User: The target is a PRD domain-containing protein from Eubacteriales.

Target sequence: MTIPGRPDGQPYRICRVIGNNYVLAHDDGGREIILRGLGIGFKKHPGDLVPARNVERIYAMRSPEHSSRLSKLLSDVPPEFLDVSTEIIETAEKQLGRRLSENVYITLTDHICFAVERMRNGITYPNQLLWEITNFYPAEYALGEQALDIIERRLGFRLARDEAGFIALHLVNAEIDGRMSDMVRITQFIRTIIEIVESYYDCKLDEQSLDYGRFITHLKFLGQRMTQNRYTPEDDNEFQSMVARRYRSDYECALQIREHLQESFDICLPPEEITFLTVHLHRLGLSMGFTKKEE

Starting minibinder: GLSEEELEQRYIEALMELLILSDELQFRATNLESVEAFLEEHGERIRELIEFGEKHGEMRLYINRFRQVVRDLIEKYQ

Predicted starting complex, target first:
Amino acid sequence: MTIPGRPDGQPYRICRVIGNNYVLAHDDGGREIILRGLGIGFKKHPGDLVPARNVERIYAMRSPEHSSRLSKLLSDVPPEFLDVSTEIIETAEKQLGRRLSENVYITLTDHICFAVERMRNGITYPNQLLWEITNFYPAEYALGEQALDIIERRLGFRLARDEAGFIALHLVNAEIDGRMSDMVRITQFIRTIIEIVESYYDCKLDEQSLDYGRFITHLKFLGQRMTQNRYTPEDDNEFQSMVARRYRSDYECALQIREHLQESFDICLPPEEITFLTVHLHRLGLSMGFTKKEE
Amino acid sequence: GLSEEELEQRYIEALMELLILSDELQFRATNLESVEAFLEEHGERIRELIEFGEKHGEMRLYINRFRQVVRDLIEKYQ
């Protein structure tokens, strides 16, 4: 979590100098914090004081693990990349209207540093999920494109469009407080489900429709729940059976989805998720004209 | 009285509406104020769906799922 500095606060004691503009310190509760301010680490040593008025920004993670990971990252990564990530994250929070997981300060900073290093060495890493990202996460992809502008302005490097996609995934991941490897699986998970639905009903879903967007939102949170390995108490099957009888065709599609997810992702959809999926598919079919009420 | 088919249709419609409300809450929630505003805006309808579902025990799992979404969001933004 990043906080603006408080000019009228008590001075901070330096525990370690990270760079000319960054130092490691502790707050009043003993929590490890990173202080950012112009020149606050220049010619300083552990034990020296930093006046509160010189601190522009404080990185105070709620998790001690995250604090340690960020300080360790900044031992290897130039701190200018944290400046870049901070601007990207704050822009995203403003435009999305929501706070992002503090872990994104770590993952995004590391990613951008790595991406710049690859580009400087002439290495291009294609984003195999770029189409899915632009389709499933349009707001975050737009922010990824803005991030490329921020990186160019602050660091002088123009990264490829593929990196807008990777940055978008970091932002989506931060919305759900997950891991990047889970986000790749969730995106492939969504693609697989869409392909099964389109094949089962022999249709093309209208990607511009509100109901498509609602379906993608549901699938994103379904994927999140599945990566958390949450177990559902054994439920009575009467309601599931009622939905299955009422929407037989949609239920059969949901069972095909379950089968493929188990084979491809080692995910076992519990009965209540199959029921939700069946009802979602029915609504989608009515909206787009591929499901008709039988007799 | 309602036929069995008509009653089943009402249950499924209630489930779909509860699902839509849950997805909209998760999409719109950005802080405690926005969660509270959503619950106030949709409060009468949410209460009606919960009462219907509790009267018809078949929906208990899905009502508890919605309550859990609310609790998780309140905890996240507290």

Model: Every structure and binding effect described here is computed rather than measured.

User: Would the binder mutation I20->V be expected to raise or lower binding relative to the starting design?

Model: Neither; binding would likely stay about the same. In helix 1, I20 only grazes the target's R283, while the smaller valine rests against it, with no evident benefit. The starting design remains the incumbent, the best so far.

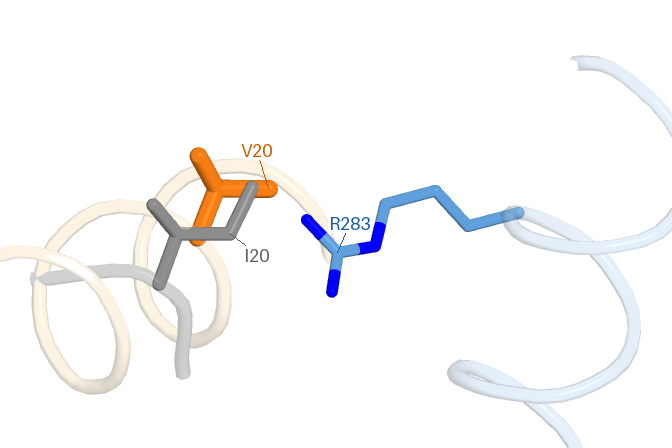
I20->V near the target's R283, with the old side chain gray, the new one orange and target residues blue. These views use one predicted model apiece and draw its polar contacts as dashes; only those that persist from model to model count as bonds in the text.

User: Does the R28->E mutant bind less well than the incumbent?

Model: No, it is predicted to bind about as well. R28, in helix 1, brushes the target's R98, and glutamate finds no lasting partner. The position seems too peripheral for a charge reversal to matter, and R28 stays.

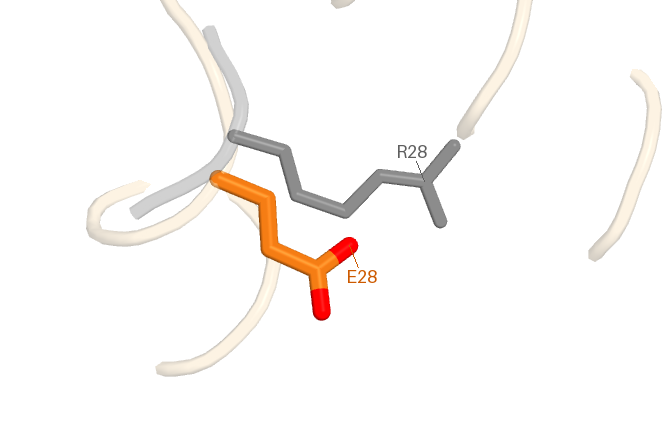
R28->E, with no target residue close enough to draw.

User: True or false: with L19->S, the binder no longer binds as well as the incumbent.

Model: False; predicted binding improves. L19, in helix 1, lies against the target's F276 and H280. Serine keeps the F276 contact and hydrogen-bonds to H280. The binder's I12, L15 and D23 also gain contacts with the target's M242, V279 and H218, respectively, so a small polar residue may let the helix settle more snugly. This mutant becomes the incumbent.

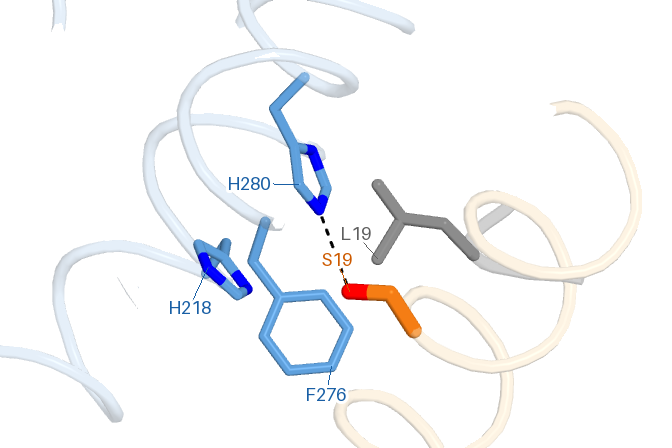
L19->S with the target's H218, F276 and H280.

User: Is K76->Y an upgrade?

Model: No, a predicted downgrade. K76, in helix 3, forms a salt bridge with the target's D177, which tyrosine replaces with a hydrogen bond. The binder's F27 and T30 gain contacts with the target's R98, but these apparently cannot make up for the lost charge pair. K76 stays.

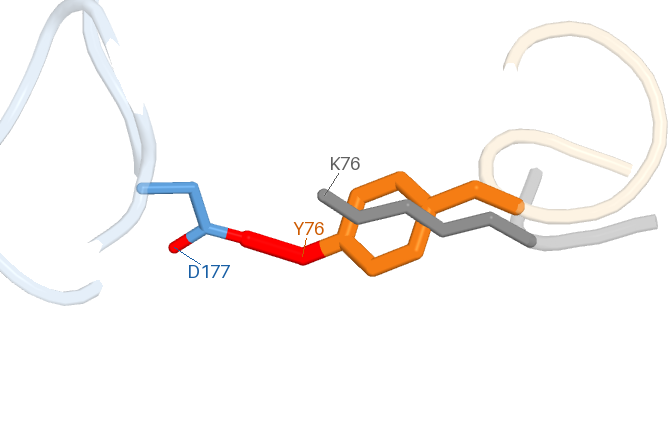
K76->Y beside the target's D177.

User: Is M16->G harmful or helpful?

Model: Helpful, according to the prediction. M16, in helix 1, presses against the target's V279, H280 and R283, whereas glycine only skims V279 and R283. The binder's I20 now reaches R283, while its L15 loses V279. Methionine may crowd this spot, though the contacts alone do not explain the gain. The new incumbent carries both S19 and G16.

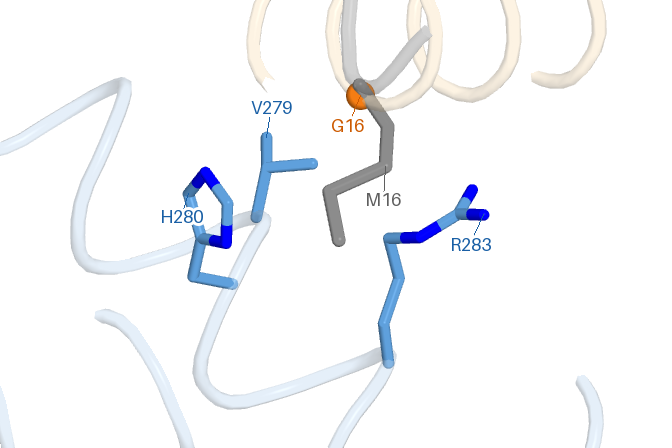
M16->G with the target's V279, H280 and R283.

User: Would L15->F be expected to raise or lower binding relative to the incumbent?

Model: Neither, most likely. L15, in helix 1, sits against the target's F239 and F276. Phenylalanine also reaches the target's T275 and V279, but the binder's Y11 loses F239 and its Y62 loses T275. The ring seems to take over packing from its neighbours, so L15 stays.

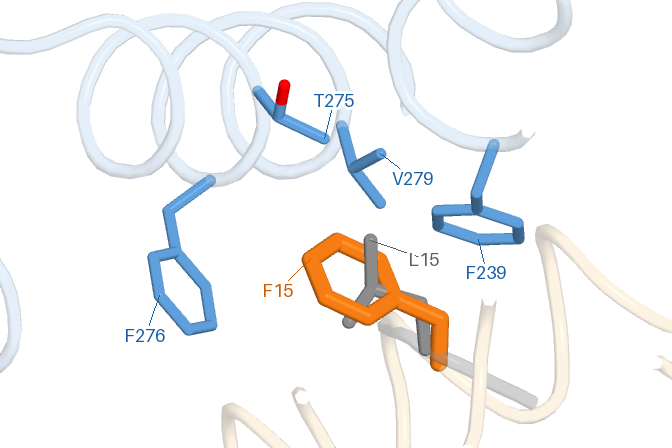
L15->F among the target's F239, T275, F276 and V279.

User: Does the E17->P mutant bind less well than the incumbent?

Model: Yes, far less well in the prediction. E17 has only glancing contact with the target's R283, yet the mutant cannot be placed reliably on the target. Proline lacks the backbone hydrogen that a helix needs and probably distorts helix 1. E17 stays.

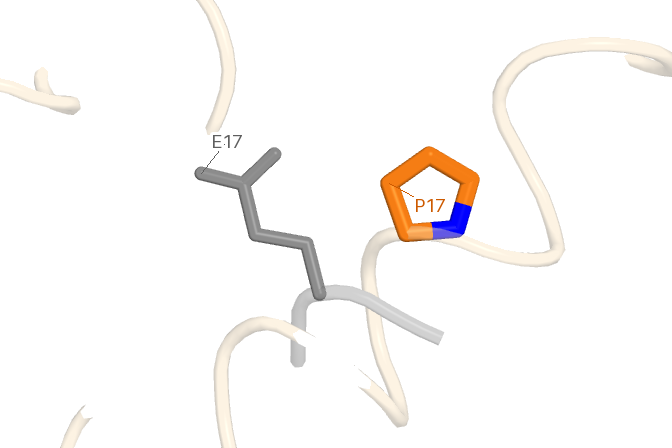
E17->P, with no target residue near enough to show.

User: True or false: R65->Q weakens binding relative to the incumbent.

Model: True, it is expected to bind less well. R65, in helix 3, forms a salt bridge with the target's E273 and leans on its F276, despite sitting near its positive R225. Glutamine hardly reaches the target's E272 and F276. Losing the bridge and packing probably outweighs any relief from repulsion, and R65 is kept.

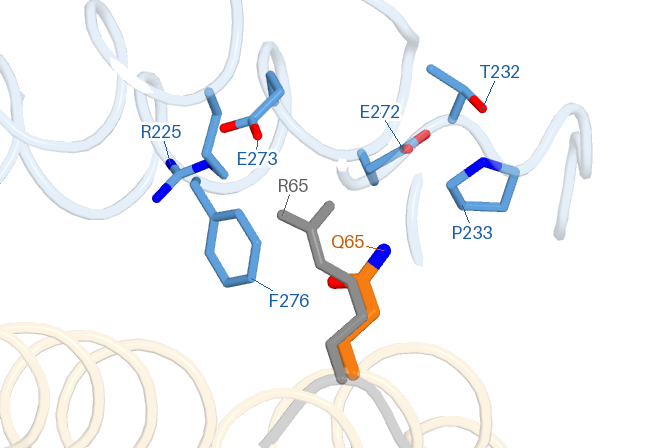
R65->Q with target residues including R225, E272, E273 and F276.

User: Is F27->E an upgrade?

Model: Yes, a predicted upgrade. F27, in helix 1, contacts the target's R98, E175 and F221. Glutamate retains F221, makes a backbone hydrogen bond with R98 and forms a salt bridge with the target's K220. The binder's T30 also settles against R98. An acidic residue plausibly suits these basic neighbours better, and E27 joins S19 and G16 in the incumbent.

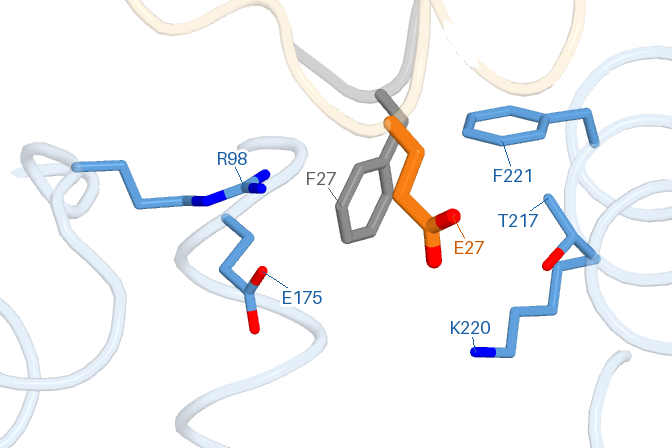
F27->E with the target's R98, E175, T217, K220 and F221.

User: On this incumbent, is E17->P harmful or helpful?

Model: Very harmful, by the prediction. Glutamate and proline both merely graze the target's R283, but contacts shift along helix 1. For example, the binder's L15 trades the target's F276 for V279, and the binder's I20 loses R283. This again suggests a distorted helix, and the mutation is dropped.

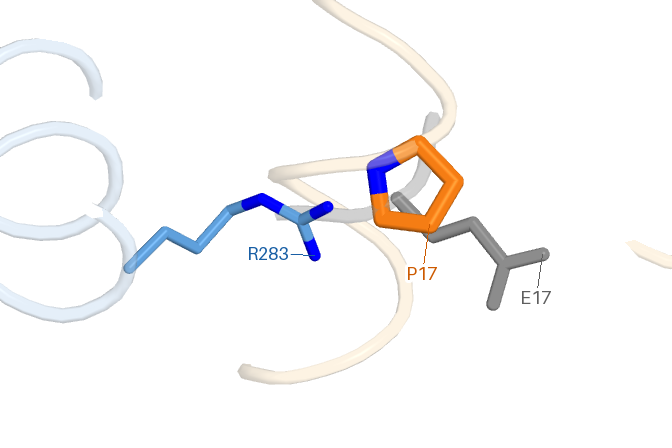
E17->P near the target's R283.

User: With E27 in place, would L15->F be expected to raise or lower binding?

Model: Neither; modelled binding is about the same. Phenylalanine again adds the target's T275 and V279 to leucine's contacts with F239 and F276. Meanwhile, the binder's Y62 loses T275, and its S19 loses packing against the target's H280. Gains and losses appear to cancel, so L15 remains.

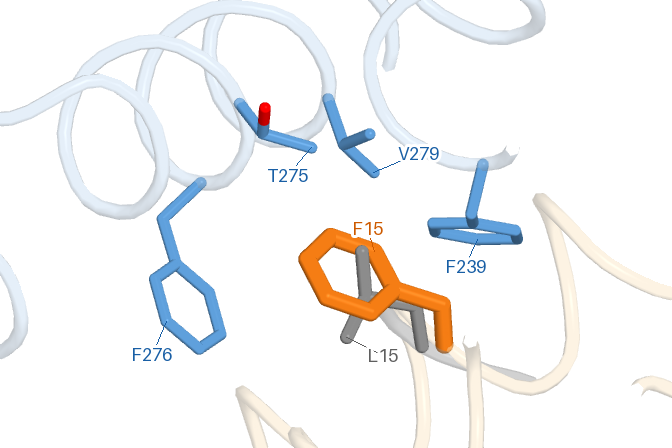
L15->F beside the target's F239, T275, F276 and V279.

User: Does the E58->Q mutant bind less well than the incumbent?

Model: No, its computed binding is about equal. E58, in helix 3, touches the target's N237 and E238 and hydrogen-bonds to the target backbone at E238 and F239, but lies near E238's negative charge. Glutamine gives up those bonds and rests on F239, while the binder's R60 and L61 pick up the target's D236. Reduced repulsion and new contacts may offset the losses. E58 stays.

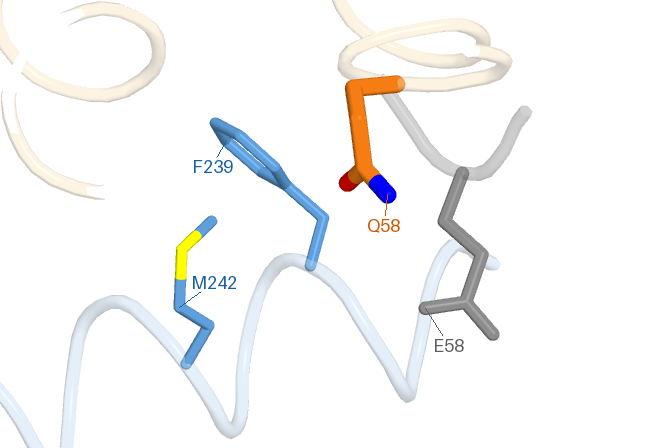
E58->Q near the target's F239 and M242, with the old binder laid onto the new pose.

User: True or false: with G16->D, the binder no longer binds as well as the incumbent.

Model: True, predicted binding falls. Aspartate fits against the target's V279 and R283, which glycine only skims, and even forms a salt bridge with R283. However, the binder's Q9, S19 and H56 lose packing against the target's Y247, H280 and F239, respectively. Since methionine also trails glycine, room seems to matter more here than direct contact. G16 stays.

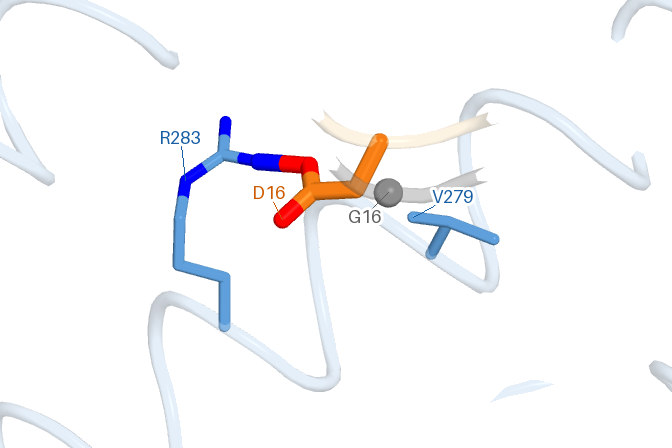
G16->D with the target's V279 and R283.

User: Is Y11->V an upgrade?

Model: No, more of a sidegrade in the prediction. Either residue at this helix 1 position meets the target's F239, so the ring appears dispensable. The binder's H56 and E58 lose some contacts without evident cost. The incumbent is unchanged.

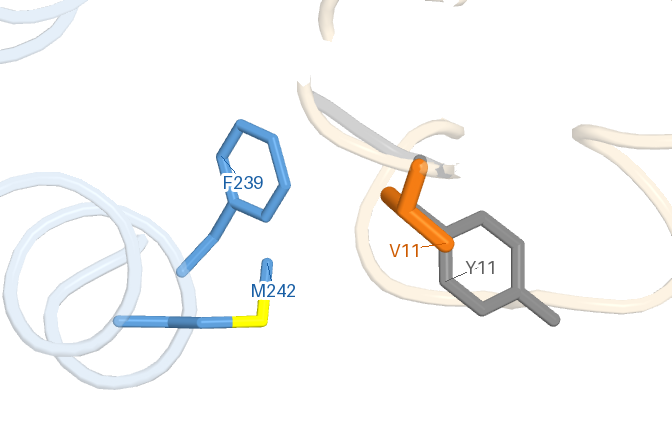
Y11->V with the target's F239 and M242.

User: Which design comes out best overall?

Model: The one carrying L19->S, M16->G and F27->E. It is predicted to bind far better than the start, with a confidently modelled interface.

Final sequence: GLSEEELEQRYIEALGELSILSDELQERATNLESVEAFLEEHGERIRELIEFGEKHGEMRLYINRFRQVVRDLIEKYQ

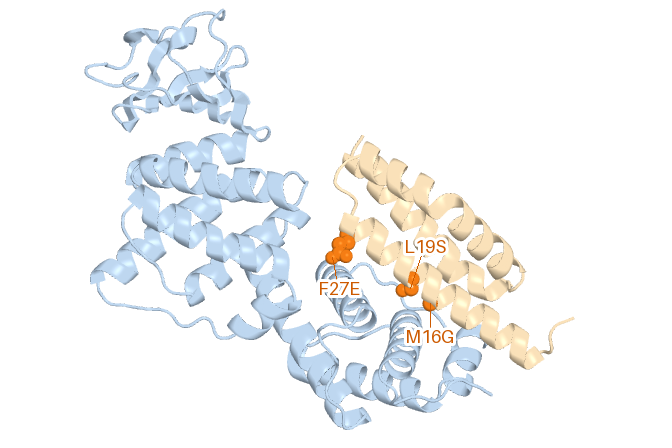
The final complex, with the target pale blue, the binder pale orange and the side chains that differ from the start as orange spheres.

User: What does this target want from a binder?

Model: The predictions favor a hydrophobic core with charge pairs around it. The binder's I12, L15, M59 and Y62 cover a target patch that includes F239, V243, F276 and V279, though of these binder positions only 15 is varied. Beside that core, small residues fare best: glycine at binder position 16, and at 19 a serine that hydrogen-bonds to the target's H280.

They also favor an acidic side chain at binder position 27 for the target's K220, and basic ones at 65 and 76 for its E273 and D177. The mutations tried at binder positions 11, 15, 20, 28 and 58 make little difference. For better predicted binding, avoid larger side chains at 16 and 19, losing those salt bridges and, above all, proline at 17 within helix 1.